# Mutations in a minibinder against a fungal A/B barrel protein

The binder covered a largely helical surface of the stress-response A/B barrel domain-containing protein from Tremellomycetes, where alanines and valines lay among charged and polar side chains. All structures and binding effects described here were computed, and none was measured.

Target sequence: MGKIVHIVLWKLKGPIANHEVAKEAISALYKVPGAEVMKLGPPLLDGRAKGFNWGLYSIFSSAEALQKYAVSEAHVKVVENNVKPNVEDLIAYDFELDE

Starting binder, 87 residues: SKLKEIRKDARELMEKLEEARKYAEKEGSEKAKRRYRELKEAVMRGDLDEAERLAKLLEEENRNNFNIAVAAINVKAAISALKVALQ

Here is the predicted structure of the unmutated complex.
Amino acid sequence: MGKIVHIVLWKLKGPIANHEVAKEAISALYKVPGAEVMKLGPPLLDGRAKGFNWGLYSIFSSAEALQKYAVSEAHVKVVENNVKPNVEDLIAYDFELDE
Amino acid sequence: SKLKEIRKDARELMEKLEEARKYAEKEGSEKAKRRYRELKEAVMRGDLDEAERLAKLLEEENRNNFNIAVAAINVKAAISALKVALQ
């Protein structure tokens, strides 16, 4: 079974002045183990982003690795304490790489 | 409303600082404990720029300890929120 691309797009809460604070808090995801690749970043072109203004791109070695990451205590803590308080909406989009 | 935001952000900063104290004491090296005390002192005297620098150092020096590193990130984020509220 192939590697998994795990993408999450967020709408950050509050006025623009608070968005850098939100990005700092969400950066705690970098401390959660399990991903082969993890990158956070803004949309290149915000006009087509439909209001989503922060994003996660990550790669997992398998669906099992993604599942282990998703249910891990570290991940659960960061999502509850660092992500959810700072976001008003999200899209999660996962797909398998063929190679 | 502005004063209410400042009070809320200061309270949150103190809460995050307490979490950092807990993990530094429980899991930290002597260096981590000293860095935490420097961070607390900077916060208590209101030197928020120095506090941000110290929170970043605490995170970087403890990158292999999940709880300390995340607690330091949370202190840094809370300092940033307070600085925004003070503007």

Binder helix 4 supplied most of the starting interface. Its Phe66, Ala69, Val70, Ile73, Ala77 and Ala81 lay across a target patch that included Val21, Ala25, Ala28, Lys31 and Val78. Binder Glu59, Asn74, Lys76 and Ser80 added polar contacts. Each variant was made from, and compared with, the best design so far, called the reference.

(1) N74H was predicted to come out far behind the reference. Binder Asn74 had formed a hydrogen bond with target Asn82, and the variant could not be placed reliably on the target. The larger, rigid histidine ring probably could not reproduce the geometry of that bond.

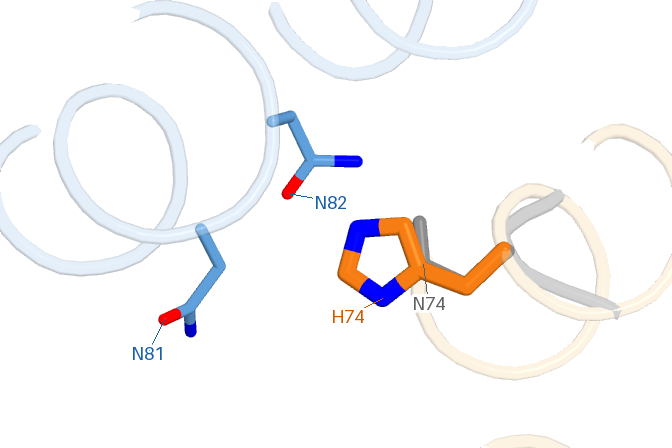
N74H overlaid on the earlier pose near target Asn81 and Asn82, with the old side chain gray, the new one orange and target residues blue. Only one of the repeated predictions is pictured each time, with dashes for its possible hydrogen bonds; the discussion ignores those that don't recur across predictions.

(2) Following V70E, the complex showed severely impaired binding in the prediction. Binder Val70 had rested against target Ala28 and Lys31, whereas glutamate gave no dependable pose. Burying a charge there likely cost more than pairing with the lysine could repay.

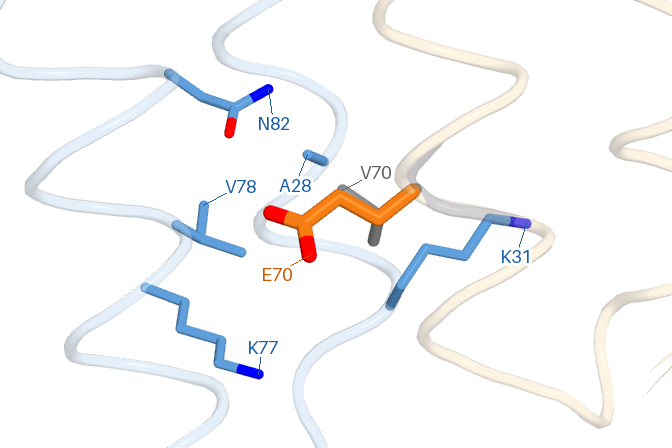
V70E overlaid on the earlier pose near target Ala28 and Lys31.

(3) With E52K in place, predicted binding was much stronger. Glu52, on binder helix 3, had made no lasting target contact, but Lys52 formed a salt bridge with target Glu24, which lost its bridge to binder Lys76. A positive charge apparently suited this acidic part of the target, and the variant became the reference.

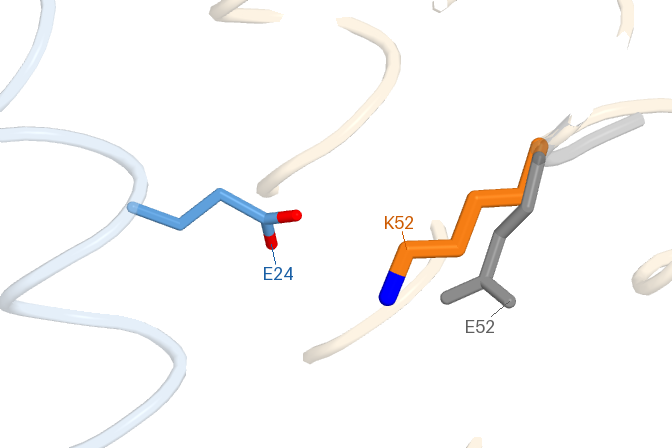
E52K with target Glu24.

(4) Carrying K52E and I73H, the binder was expected to bind far worse. The first mutation removed the lysine that had paired with target Glu24, and the second put a polar ring where Ile73 had touched target Ala28 and Lys31. No reliable pose emerged. The reversal undid the preceding gain, so the histidine's share was unclear.

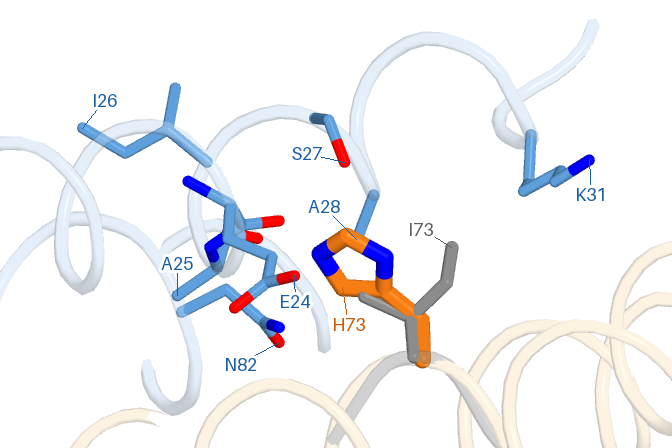
I73H overlaid on the earlier pose near target Glu24, Ala28 and Lys31.

(5) N74T with S80W greatly destabilized the modelled complex. Binder Asn74 and Ser80 had formed hydrogen bonds with target Asn82 and Glu24, respectively, and the variant's placement was uncertain. Threonine may have been too short or tryptophan too bulky, but the effects were not separated.

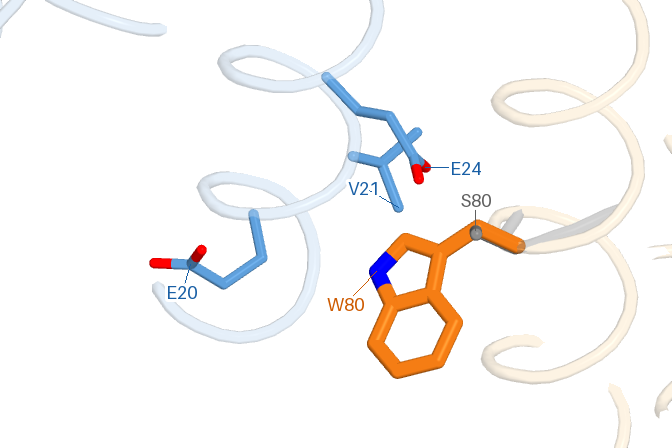
S80W overlaid on the earlier pose near target Glu20, Val21 and Glu24.

(6) The predicted binding of the N74Q and A77L variant was judged far worse. No trustworthy pose was found. Glutamine kept the amide that had bonded to target Asn82 but lengthened its reach, while leucine added bulk where Ala77 had met target Ala25. Either could have disturbed the close approach of helix 4.

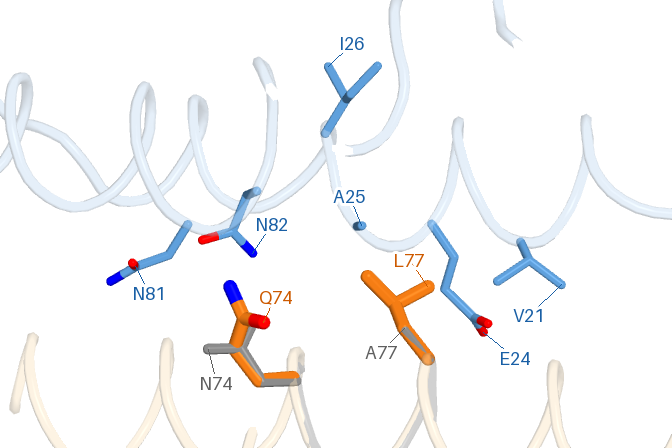
N74Q and A77L overlaid on the earlier pose near target Ala25 and Asn82.

(7) R63D with S80I was predicted to come out ahead of the reference. In a binder loop, Arg63 had only grazed target Lys31, whereas Asp63 formed a salt bridge with it. Ile80 traded the serine's hydrogen bond for packing against target Glu20, Val21 and Glu24. Elsewhere, binder Lys52 switched to target Glu20 and binder Lys76 regained its bridge to Glu24, while binder Glu59 came near that like-charged residue and binder Ala77 lost contact with target Ala25. Better charge pairing and broader nonpolar contact were both plausible causes, and both mutations were carried forward.

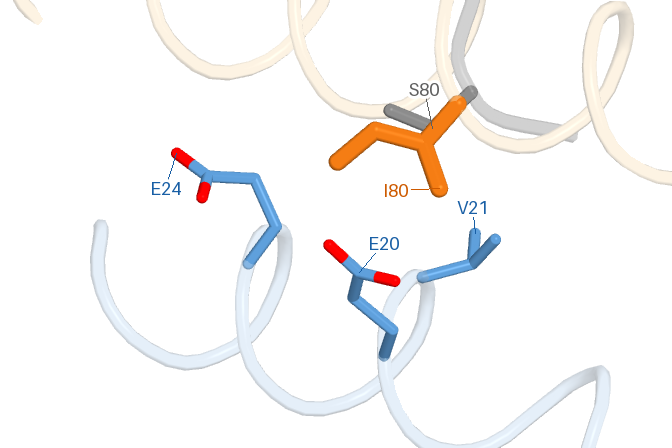
S80I with target Glu20, Val21 and Glu24.

(8) Following E5R and L39A, the modelled complex showed improved binding. These positions, on binder helices 1 and 2, had no persistent target contact before or after mutation, so the contacts did not explain the gain. This variant became the reference.

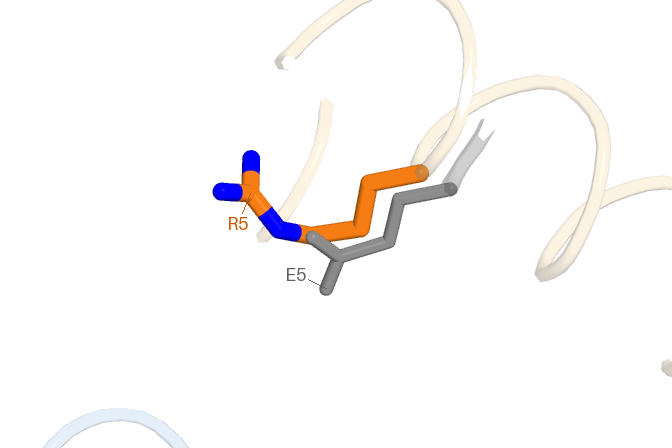
E5R, with no target residue close enough to be drawn.

(9) With I73L and I80T in place, computed binding was much weaker. Binder Ile73 had contacted target Glu24, Ala28 and Lys31, while Leu73 met Ala25 and Ala28. Binder Thr80 still touched target Val21 and formed a hydrogen bond with Glu24, but no longer packed against Glu20 or Glu24. Binder Val70 also lost target Ala28, and binder Lys52 replaced Lys76 as the partner of Glu24. Poorer packing along helix 4 was a likely cause, though neither mutation was isolated.

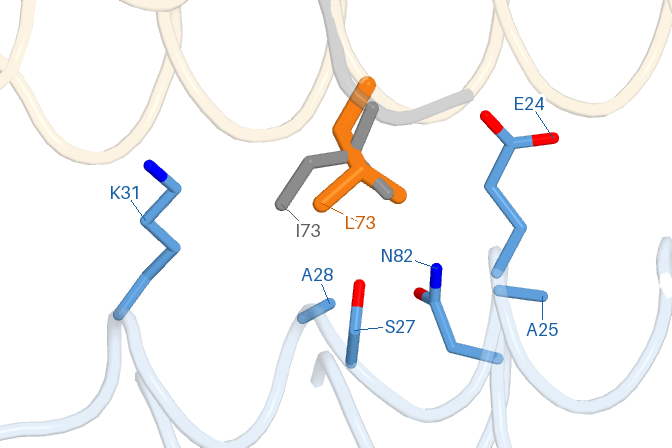
I73L with target Glu24, Ala25, Ala28 and Lys31.

(10) Carrying D63V and N74M, the binder was predicted to bind far worse. Nonpolar side chains replaced the salt-bridge partner of target Lys31 and the hydrogen-bond partner of target Asn82, and the pose became uncertain. Either loss could have been responsible.

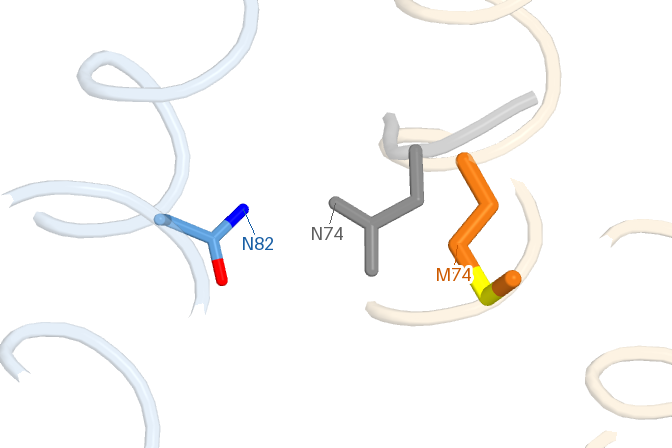
N74M overlaid on the earlier pose near target Asn82.

(11) E59R with A77E strongly destabilized the computed complex. In the reference, Glu59 on binder helix 3 paired with target Lys31, and binder Ala77 lay against target Glu24 and Ala25. The variant had no dependable pose, but repulsion was plausible at both sites, with arginine near Lys31 and glutamate near Glu24.

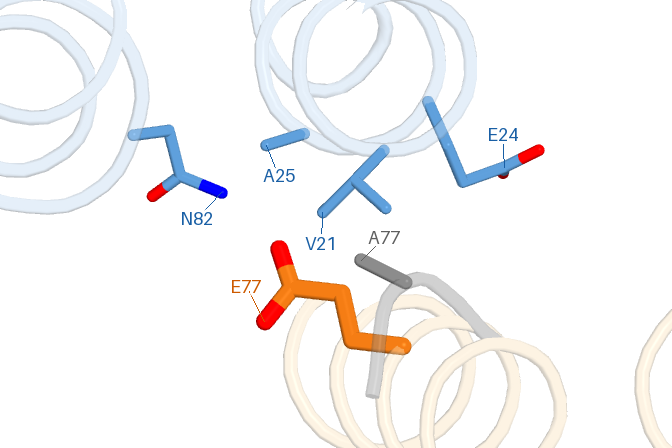
A77E overlaid on the earlier pose near target Val21, Glu24 and Ala25.

(12) The K76Q and I80V variant was judged far worse in predicted binding. Binder Lys76 had packed against target Glu24 and formed a salt bridge with it, but Gln76 found no stable partner. The binder adopted a different pose, with Val80 against target Glu88 and Asp89 instead of the patch around Val21. Losing the charge, some nonpolar bulk or both may have loosened the original arrangement.

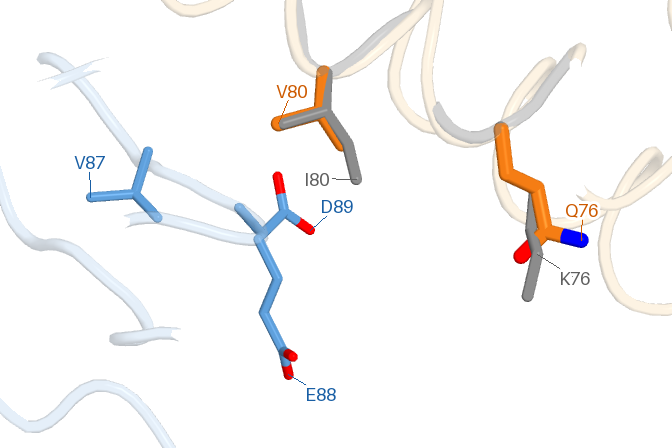
K76Q and I80V, with the earlier binder overlaid on the new pose near target Val87, Glu88 and Asp89.

(13) K76N was expected to fall far behind the reference. This mutation alone left the binder without a reliable placement. Short, neutral asparagine presumably could not replace the lysine's packing and charge pairing with target Glu24.

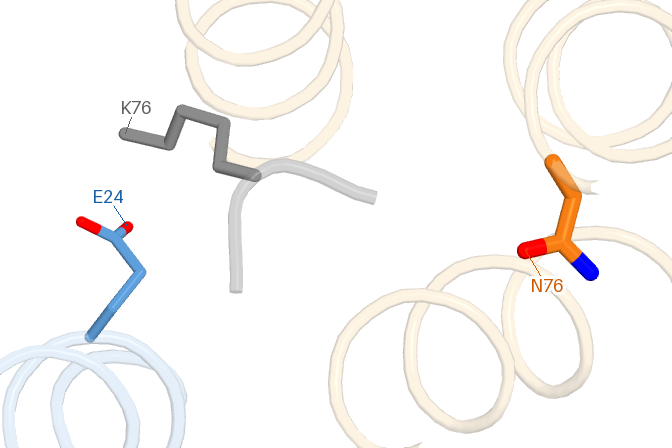
K76N overlaid on the earlier pose near target Glu24.

(14) Following I73Y, modelled binding was severely impaired. Binder Ile73 had fitted against target Glu24, Ala28 and Lys31, and tyrosine yielded no convincing pose. Its ring was probably too large for the space over Ala28.

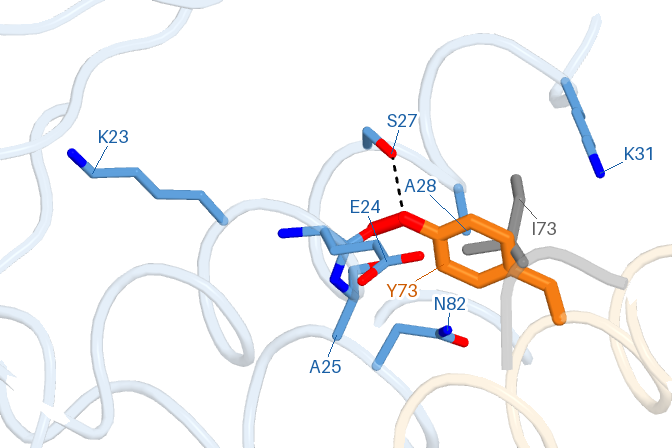
I73Y with target Glu24, Ala28 and Lys31.

(15) With K76R and A77L in place, predicted binding was much weaker. Binder Arg76 kept the salt bridge to target Glu24 but not the lysine's packing, and binder Leu77 touched target Glu24 and Ala25 as alanine had. Binder Ile73 and Ile80 both lost contact with Glu24, and binder Glu59 was no longer near it. The larger side chains may have prevented a close fit despite the retained charge pair.

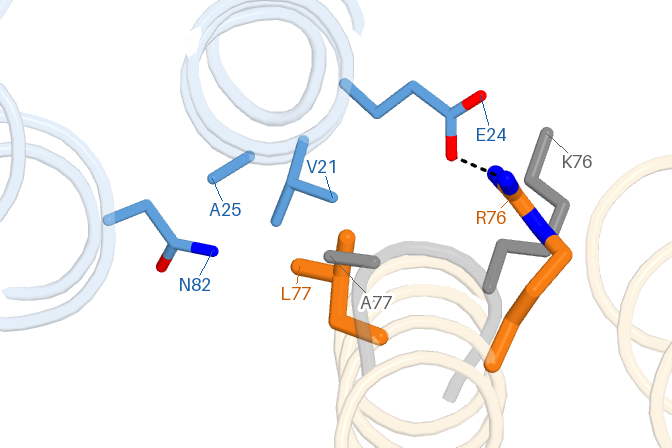
K76R and A77L with target Val21, Glu24 and Ala25.

(16) Carrying K76A, the binder was computed to bind far worse. Alanine offered neither the charge nor the long chain that had engaged target Glu24, and no secure pose resulted. This agreed with K76N in suggesting that a short, neutral residue was insufficient here.

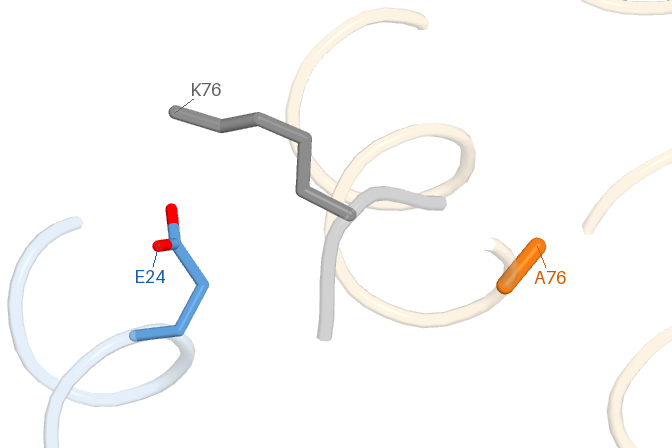
K76A overlaid on the earlier pose near target Glu24.

(17) E59D with V70L greatly destabilized the predicted complex. Both mutations preserved chemical character, yet the binder could not be placed with confidence. Aspartate may have fallen short of target Lys31, or leucine may have crowded the valine's site against target Ala28 and Lys31.

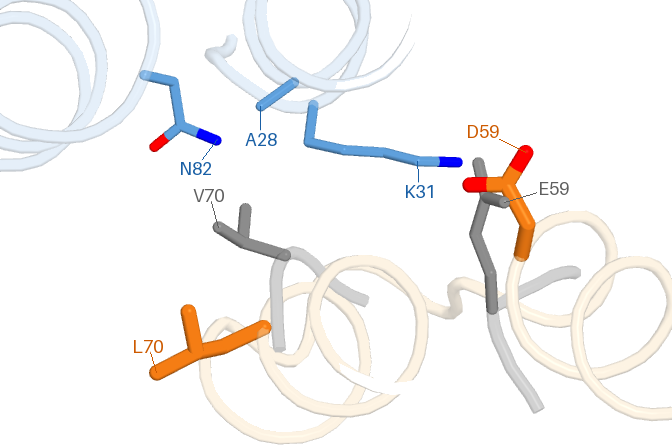
E59D and V70L overlaid on the earlier pose near target Ala28, Lys31 and Asn82.

Variant 8 ranked highest overall. It carried E5R, L39A, E52K, R63D and S80I, had a confidently modelled interface, and was predicted to bind far better than the starting design.

Final binder: SKLKRIRKDARELMEKLEEARKYAEKEGSEKAKRRYREAKEAVMRGDLDEAKRLAKLLEEENDNNFNIAVAAINVKAAIIALKVALQ

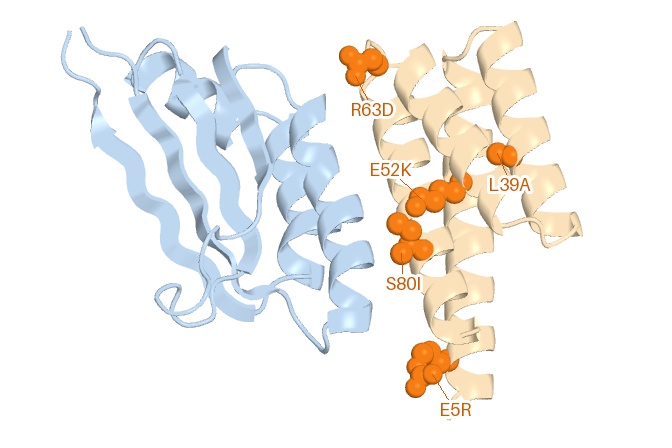
The final complex, with the target pale blue, the binder pale orange and side chains that differ from the start as orange spheres.

The predictions favored a binder helix with a closely fitted nonpolar face: Val70 and Ile73 over target Ala28 and Lys31, a small Ala77 against target Glu24 and Ala25, and Ile80 beside target Val21. Binder Phe66, Ala69 and Ala81 completed this face and Asn67 formed a hydrogen bond with target Lys77, but these were never varied.

The favored polar residues were binder Asn74 for target Asn82, binder Lys76 for target Glu24, and acidic binder Glu59 and Asp63 for target Lys31. Lysine was also preferred to glutamate at binder position 52, although it held no steady contact in the final model. Evidence for positions 59, 63, 77 and 80 came only from paired mutations.

Single mutations argued against a negative charge at binder position 70, bulky rings at 73 and 74, and short neutral residues at 76. Even conservative pairs fared poorly, suggesting that predicted binding to this surface depended on side-chain length and branching as well as on charge and polarity.